Interviewer: The starting design is a nanobody against the small acid-soluble spore protein SspI.

Target: MDISIREHIINNFKEDSEESIYDAIDESVKNGEEVTLPGLGVFMSIIWENSNDEDKEKLVKCLKEAL

Nanobody, numbered sequentially along the chain: QVQLQESGGGLVQAGGSLRLSCAASGNVSIIKEMGWYRQAPGKERELVASITRDGSTNYADSVKGRFTISRDNAKNTVYLQMNSLKPEDTAVYYCAAPLPLAYDPYGMTLETVGYWGQGTQVTVSS

Predicted complex (target, then binder):
């Protein structure tokens, strides 16, 4: 597969329901495997690029409090 | 949870054929790829073949031209048709699927696999 990681992840999930995406994130985080970090990173990037400033601030605050 | 269940293993003479099946159940929507690994006694597990949801396939060099992987989307089942079997194909064959957000530039690897079946024995007699 010679496509970018971003394209790979998008293609795998573009037809998925919100429930399926939720389950994929939950399963990947629960397993704690480092191999899922690229996919989680792509998801975070997409969320960030499509969020307004208010939602971005909420995400950062949540993250900072957990660090 | 995802469960993978293999069937179709057995004993066959060299030159013969077998067809393995792997049925996925549970939360199948998160399975983006499925494939087969095998492990011969005293050896490491190796990828045999894999197939993505959209039908793209990958094969180990040692099985190209002899093995064919296929998929039945309605049954969430993949098949491995094994033709021209050789004694060196003797192994336990495992169905496998990667974690849904796992990524490796080489495709499905031992590190990306999150789900394994219990395995089915294939024995090829000379």
């Amino acid at each position: 597969m010679d496509i970018s990681i971003r394209e790979h992840i998008i293609n795998n999930f573009k037809e998925d329901s919100e429930e399926s995406i939720y389950d994929a994130i939950d399963e990947s985080v629960k397993n704690g495997e480092e191999v899922t970090l690229p996919g989680l990173g792509v998801f975070m990037s997409i969320i960030w690029e499509n969020s307004n400033d208010e939602d971005k601030e909420k995400l950062v605050k949540c993250l900072k409090e957990a660090l | 949870q995802v469960q993978l269940q293999e069937s179709g293993g057995g004993l066959v003479q060299a030159g013969g054929s077998l067809r393995l099946s792997c049925a996925a159940s549970g939360n199948v929507s998160i399975i983006k790829e499925m494939g087969w690994y095998r492990q011969a006694p005293g050896k490491e597990r190796e990828l045999v073949a894999s197939i993505t949801r959209d039908g793209s396939t990958n094969y180990a060099d040692s099985v190209k031209g002899r093995f064919t992987i296929s998929r039945d989307n309605a049954k969430n089942t993949v098949y491995l048709q094994m033709n021209s079997l050789k004694p060196e194909d003797t192994a336990v064959y495992y169905c496998a699927a990667p974690l849904p957000l796992a990524y490796d530039p080489y495709g499905m690897t031992l590190e990306t696999v999150g789900y394994w079946g219990q395995g089915t024995q294939v024995t090829v007699s000379s």

How does it sit?

Designer: CDR3 lies against a largely helical surface, with L101 among the target's I9, F13, I25, S28, G39, L40 and F43. CDR1 and CDR2 meet a more acidic stretch that includes the target's D16 and D23. All structures here are computed, and every binding change is a prediction of interface quality, not a measurement.

Interviewer: Does binding rise after L99G+L101F?

Designer: No, it is predicted to fall sharply, and the mutant has no reliable pose. In CDR3, glycine removes L99's packing against the target's N31, E33 and T36, while phenylalanine may crowd the L101 pocket.

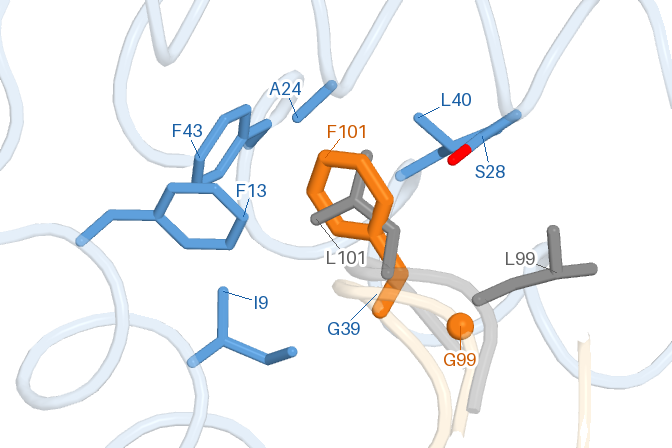
L99G+L101F near target F13, S28 and F43, with old side chains gray, new ones orange and target residues blue. Each close-up shows one of several predicted models, with close polar atoms joined by dashes; a bond that most other predictions lack is treated as absent in the text.

Interviewer: How would you characterise N27S+I30P+P105A?

Designer: Impaired predicted binding, with an uncertain pose. In CDR1, N27 hydrogen-bonds to the target's D23, and I30 rests on its D23, A24 and E27. Serine may fall short, and proline may distort the loop. CDR3's P105 has no steady contact to lose.

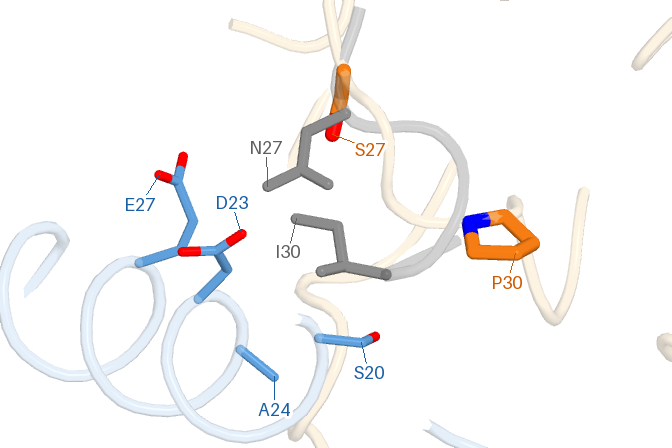
N27S+I30P laid onto the earlier design's pose, near target D23, A24 and E27.

Interviewer: Is P100N+T112A an upgrade or a downgrade?

Designer: A large predicted downgrade, with no dependable placement. CDR3's P100 touches the target's A24, and T112 its V35. The mutant may lose both proline's rigidity and some nonpolar contact.

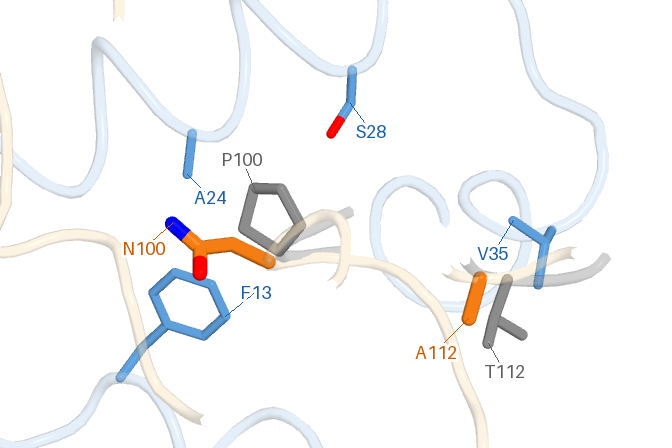
P100N+T112A near target A24 and V35.

Interviewer: Would it bind better or worse after L101I+P105S?

Designer: Much worse, by prediction, and the pose is unresolved. Isoleucine is as hydrophobic as leucine but branches nearer the backbone, so the pocket may be selective for shape. P105S could also loosen the loop.

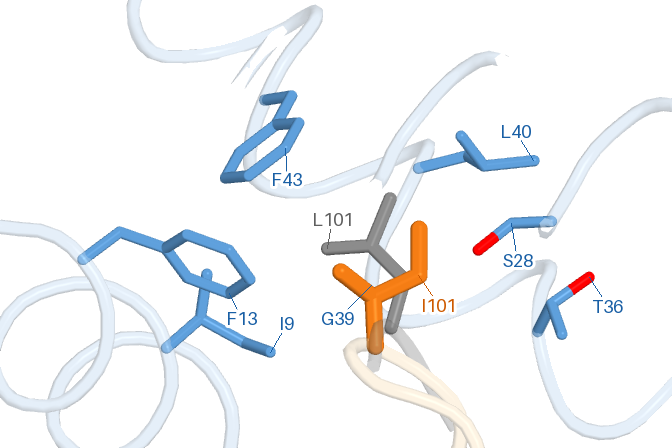
L101I near target I9, F13, L40 and F43.

Interviewer: Does I30V+Y103H+Y115H raise binding?

Designer: No, predicted binding falls, and no clear pose emerges. In CDR3, Y103 packs against the target's I5 and H8, with a backbone hydrogen bond to V35, while Y115 hydrogen-bonds to the target's E27. Each replacement is smaller, perhaps thinning the interface.

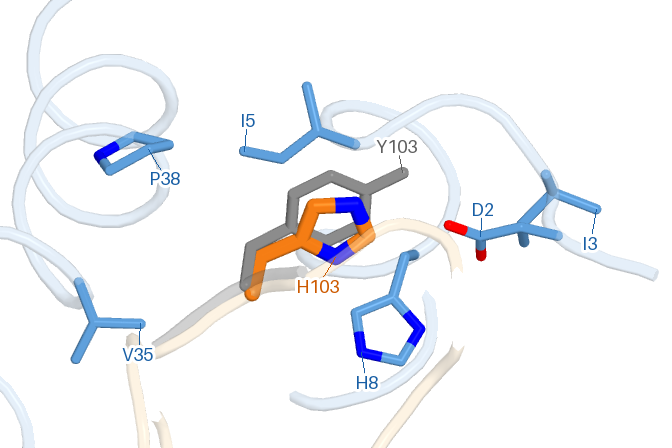
Y103H near target I5, H8 and V35.

Interviewer: What is the outcome of I30R+Y103V?

Designer: Essentially unchanged predicted binding. R30 forms salt bridges with the target's D23 and E27, and V103 packs against its I5, H8 and I9. However, the backbone bond to V35 goes, as do hydrogen bonds from the binder's S29 and K32. Gains and losses may cancel.

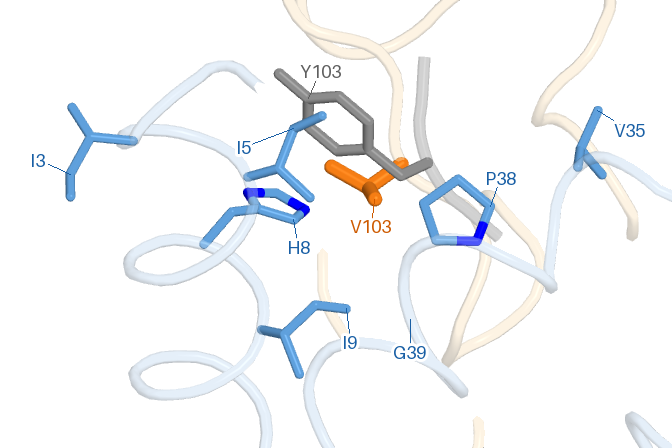
Y103V near target I5, H8 and I9.

Interviewer: Upgrade or downgrade for I30S+P100W?

Designer: A predicted downgrade, without a trustworthy pose. Both binder positions touch the target's A24. Serine offers less packing surface, and tryptophan may be too bulky there.

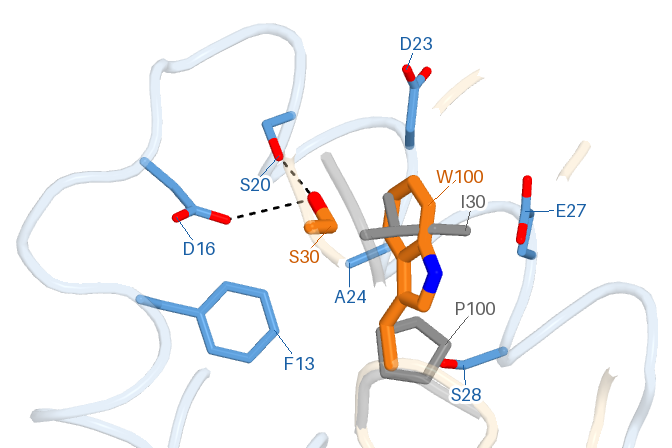
I30S+P100W near target D23, A24 and E27.

Interviewer: Better or worse after R53E+Y103E?

Designer: Neither; the prediction is similar. CDR2's R53 loses its salt bridge to the target's D16, and E103 only grazes the target's H8, I9, N12 and F13. New packing by the binder's P100, A102 and P105 may compensate. Neither original side chain looks indispensable.

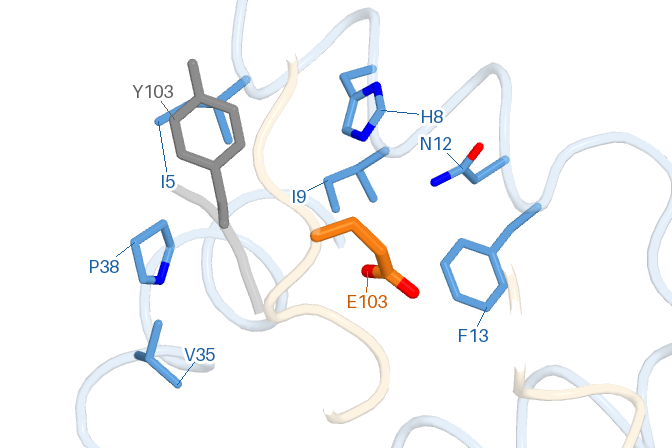
Y103E near target H8, I9, N12 and F13.

Interviewer: Does binding rise with K32Y+L101Y?

Designer: No, it drops steeply in the prediction, leaving the pose uncertain. CDR1's K32 touches the target's N12 and F13 and forms a salt bridge with D16. Tyrosine removes that charge, and at 101 it brings bulk and a hydroxyl to a mostly nonpolar pocket.

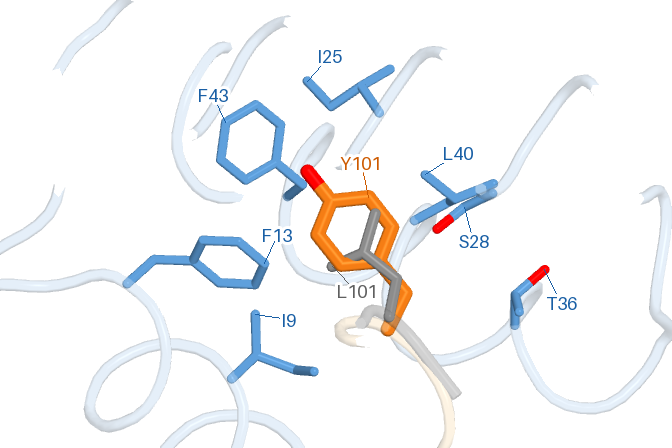
L101Y near target I9, F13 and F43.

Interviewer: Characterise L101K+A102H.

Designer: Predicted binding is impaired, with no settled pose. Burying lysine's charge in leucine's place is probably costly, and histidine may not fit where CDR3's small A102 meets the target's V35.

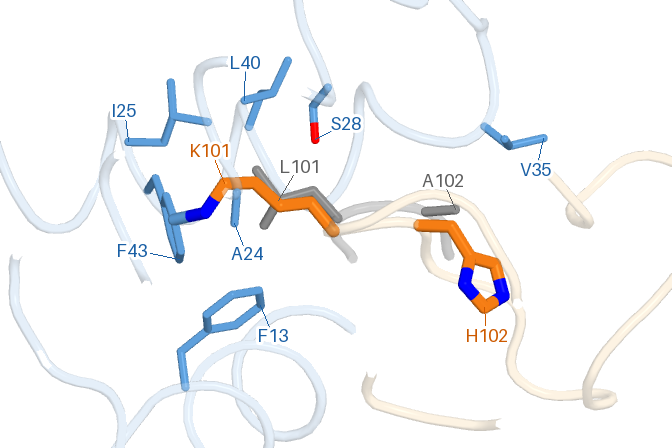
L101K+A102H near target F13, V35 and L40.

Interviewer: Is L101R+Y103F an upgrade?

Designer: It is a large predicted downgrade, and placement is unreliable. Y103F removes only a hydroxyl, so I suspect the long, charged arginine in the hydrophobic pocket, though the two aren't separated.

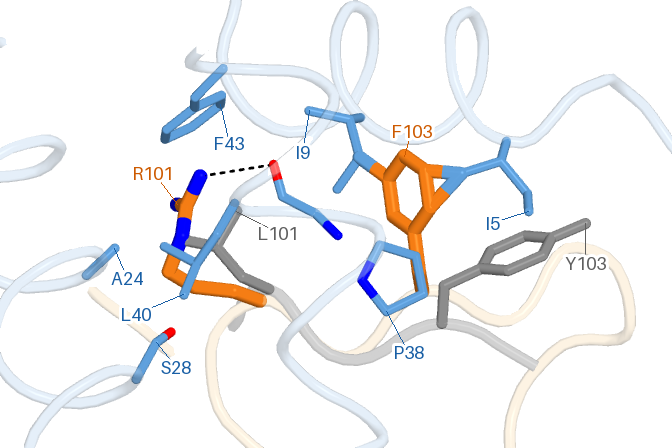
L101R+Y103F near target I5, I9 and F43.

Interviewer: Would R53F+P100S+L101Y bind better or worse?

Designer: Far worse, the prediction suggests, with no convincing pose. The mutant gives up the charge facing the target's D16, the proline against its A24 and the pocket leucine, so blame is hard to assign.

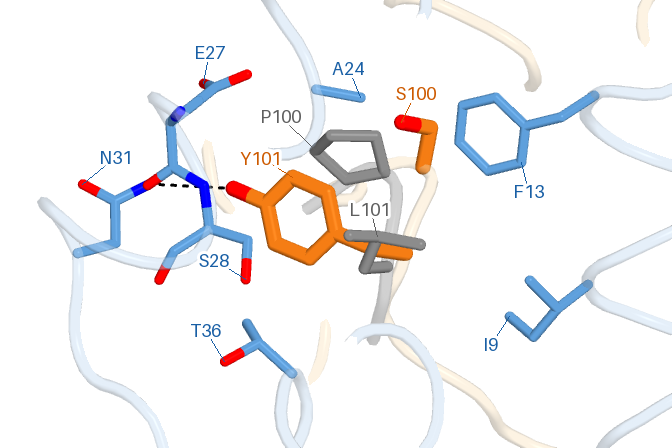
P100S+L101Y near target F13, A24 and S28.

Interviewer: Does L99R+L101F+A102H increase binding?

Designer: No, predicted binding falls a long way, and the pose is unclear. Arginine could in principle pair with the target's E33, but enlarging three closely spaced CDR3 residues may stop the loop from seating.

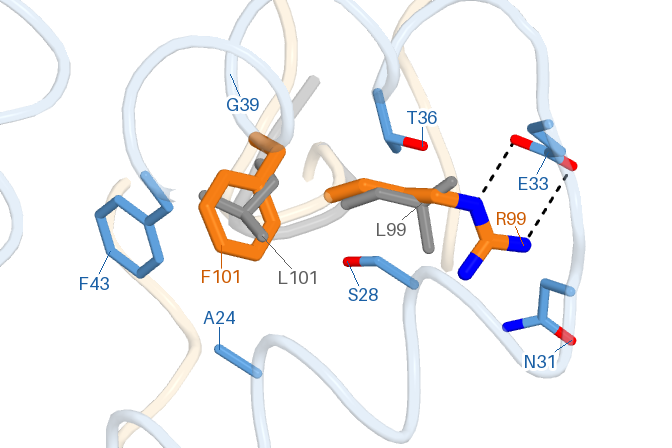
L99R+L101F near target N31, E33 and F43.

Interviewer: How does A102T+T112W fare?

Designer: Predicted binding weakens, with no firm placement. Both original binder residues touch the target's V35, and larger side chains may leave it too little room.

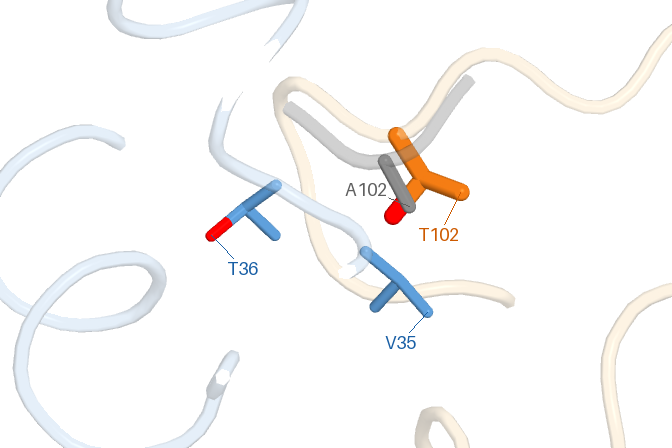
A102T near target V35 and T36.

Interviewer: Is P100Y+Y103F a step up or down?

Designer: A predicted step down, with a doubtful pose. Since mutants with valine or glutamate at 103 hold level, losing the proline beside the target's A24 seems the likelier cause.

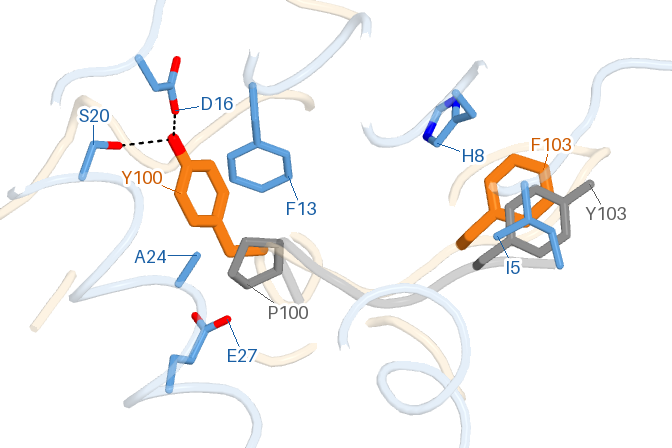
P100Y+Y103F near target I5, H8 and A24.

Interviewer: Better or worse with P100W+L101F?

Designer: Much worse in the prediction, and no reliable pose forms. Adjacent aromatic rings may overfill the space that proline and leucine occupy against the target's A24 and F13.

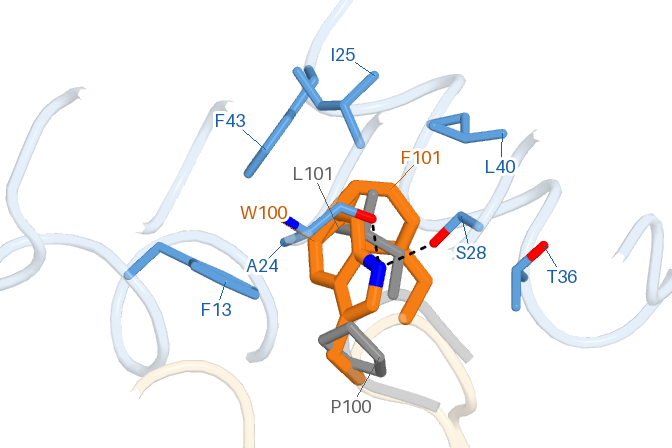
P100W+L101F near target F13, A24 and F43.

Interviewer: Does binding rise after N27K+L99I?

Designer: Yes, it is predicted to rise, and this replaces the start as the best design so far. K27 turns the hydrogen bond with the target's D23 into a salt bridge. I99 keeps leucine's contacts and adds the target's S28, while the binder's L101 shifts its backbone hydrogen bond from G39 to S28. Charge pairing and closer packing could both contribute.

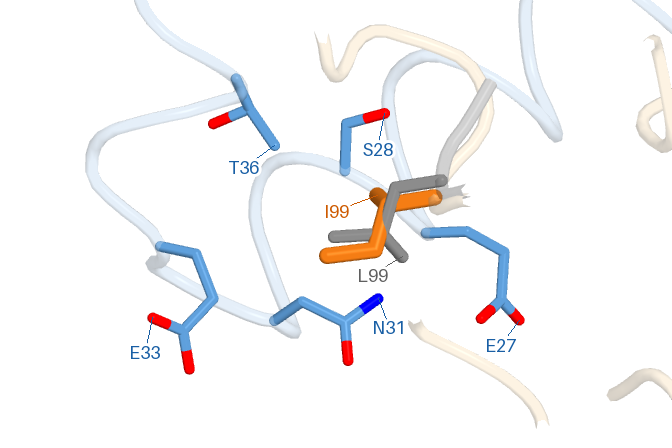
L99I near target S28, N31, E33 and T36.

Interviewer: On that background, characterise S29E+P98A.

Designer: Improved predicted binding, so both replacements carry forward. CDR1's S29 hydrogen-bonds to the target's S20. Glutamate instead packs against D16 and S20 and hydrogen-bonds to S17, including its backbone, which may outweigh the like charge of D16. CDR3's position 98 has no steady contact before or after, but could affect loop shape.

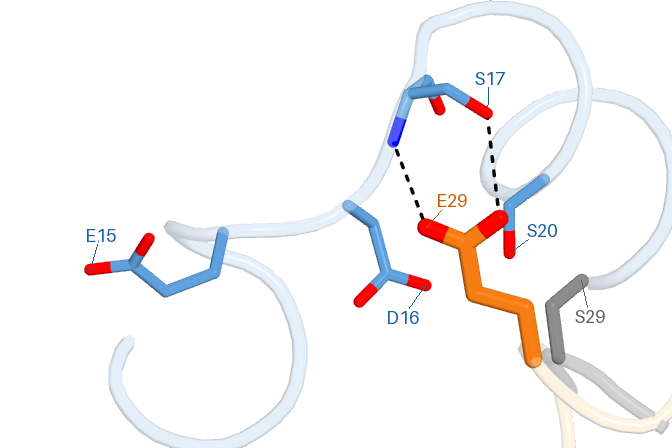
S29E near target D16, S17 and S20.

Interviewer: Is adding I30M+Y106M+E111D an upgrade or a downgrade?

Designer: A predicted upgrade on the best design so far, and it is kept. M30 retains packing against the target's D23, A24 and E27 and gains a backbone hydrogen bond to S20, perhaps because its flexible side chain lets CDR1 settle. In CDR3, M106 loses tyrosine's faint contact with the target's M1, and D111 only brushes its V35. The binder's R53 also loses its salt bridge. No single replacement can take the credit.

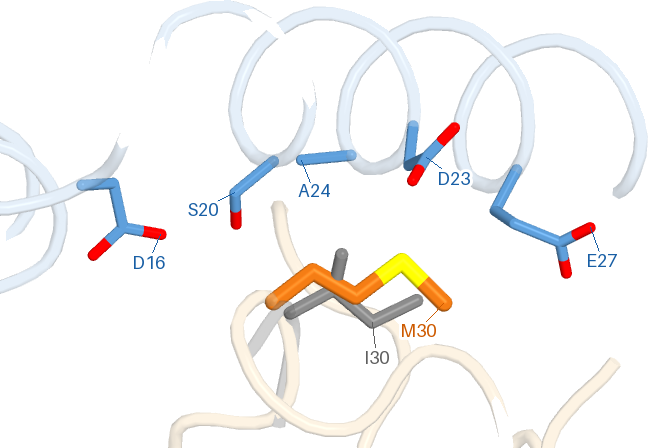
I30M near target S20, D23, A24 and E27.

Interviewer: Which design is best overall?

Designer: The one carrying N27K+S29E+I30M+P98A+L99I+Y106M+E111D. Its predicted binding is far better than the start's, though the modelled interface is only moderately confident.

Final sequence: QVQLQESGGGLVQAGGSLRLSCAASGKVEMIKEMGWYRQAPGKERELVASITRDGSTNYADSVKGRFTISRDNAKNTVYLQMNSLKPEDTAVYYCAAAIPLAYDPMGMTLDTVGYWGQGTQVTVSS

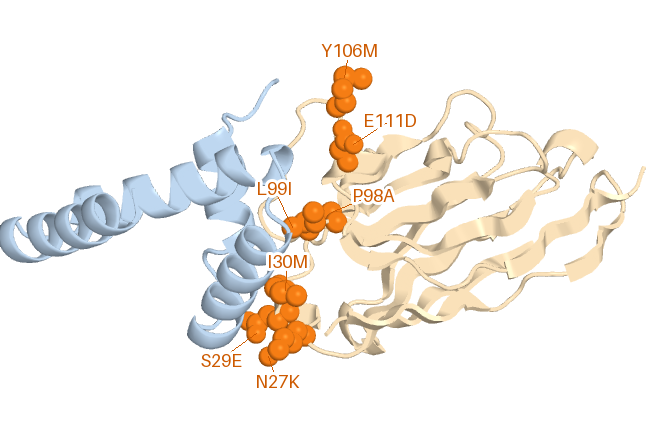
The final complex, target pale blue and binder pale orange, with side chains that differ from the start as orange spheres.

Interviewer: What does this target want from a binder?

Designer: The predictions favor leucine at binder position 101, in the pocket lined by the target's I9, F13, I25, L40 and F43. Around it they favor isoleucine at 99, proline at 100, and small residues at 102 and 112 against the target's V35. Position 103 is more tolerant, and R53's salt bridge appears dispensable.

In CDR1, they favor lysines at 27 and 32 facing the target's D23 and D16, glutamate at 29 reaching its S17, and a long side chain such as methionine at 30.

They disfavor aromatic, charged or beta-branched residues at 101, replacing P100, and crowding the target's V35. Every mutant combines replacements, so each of these preferences is an inference.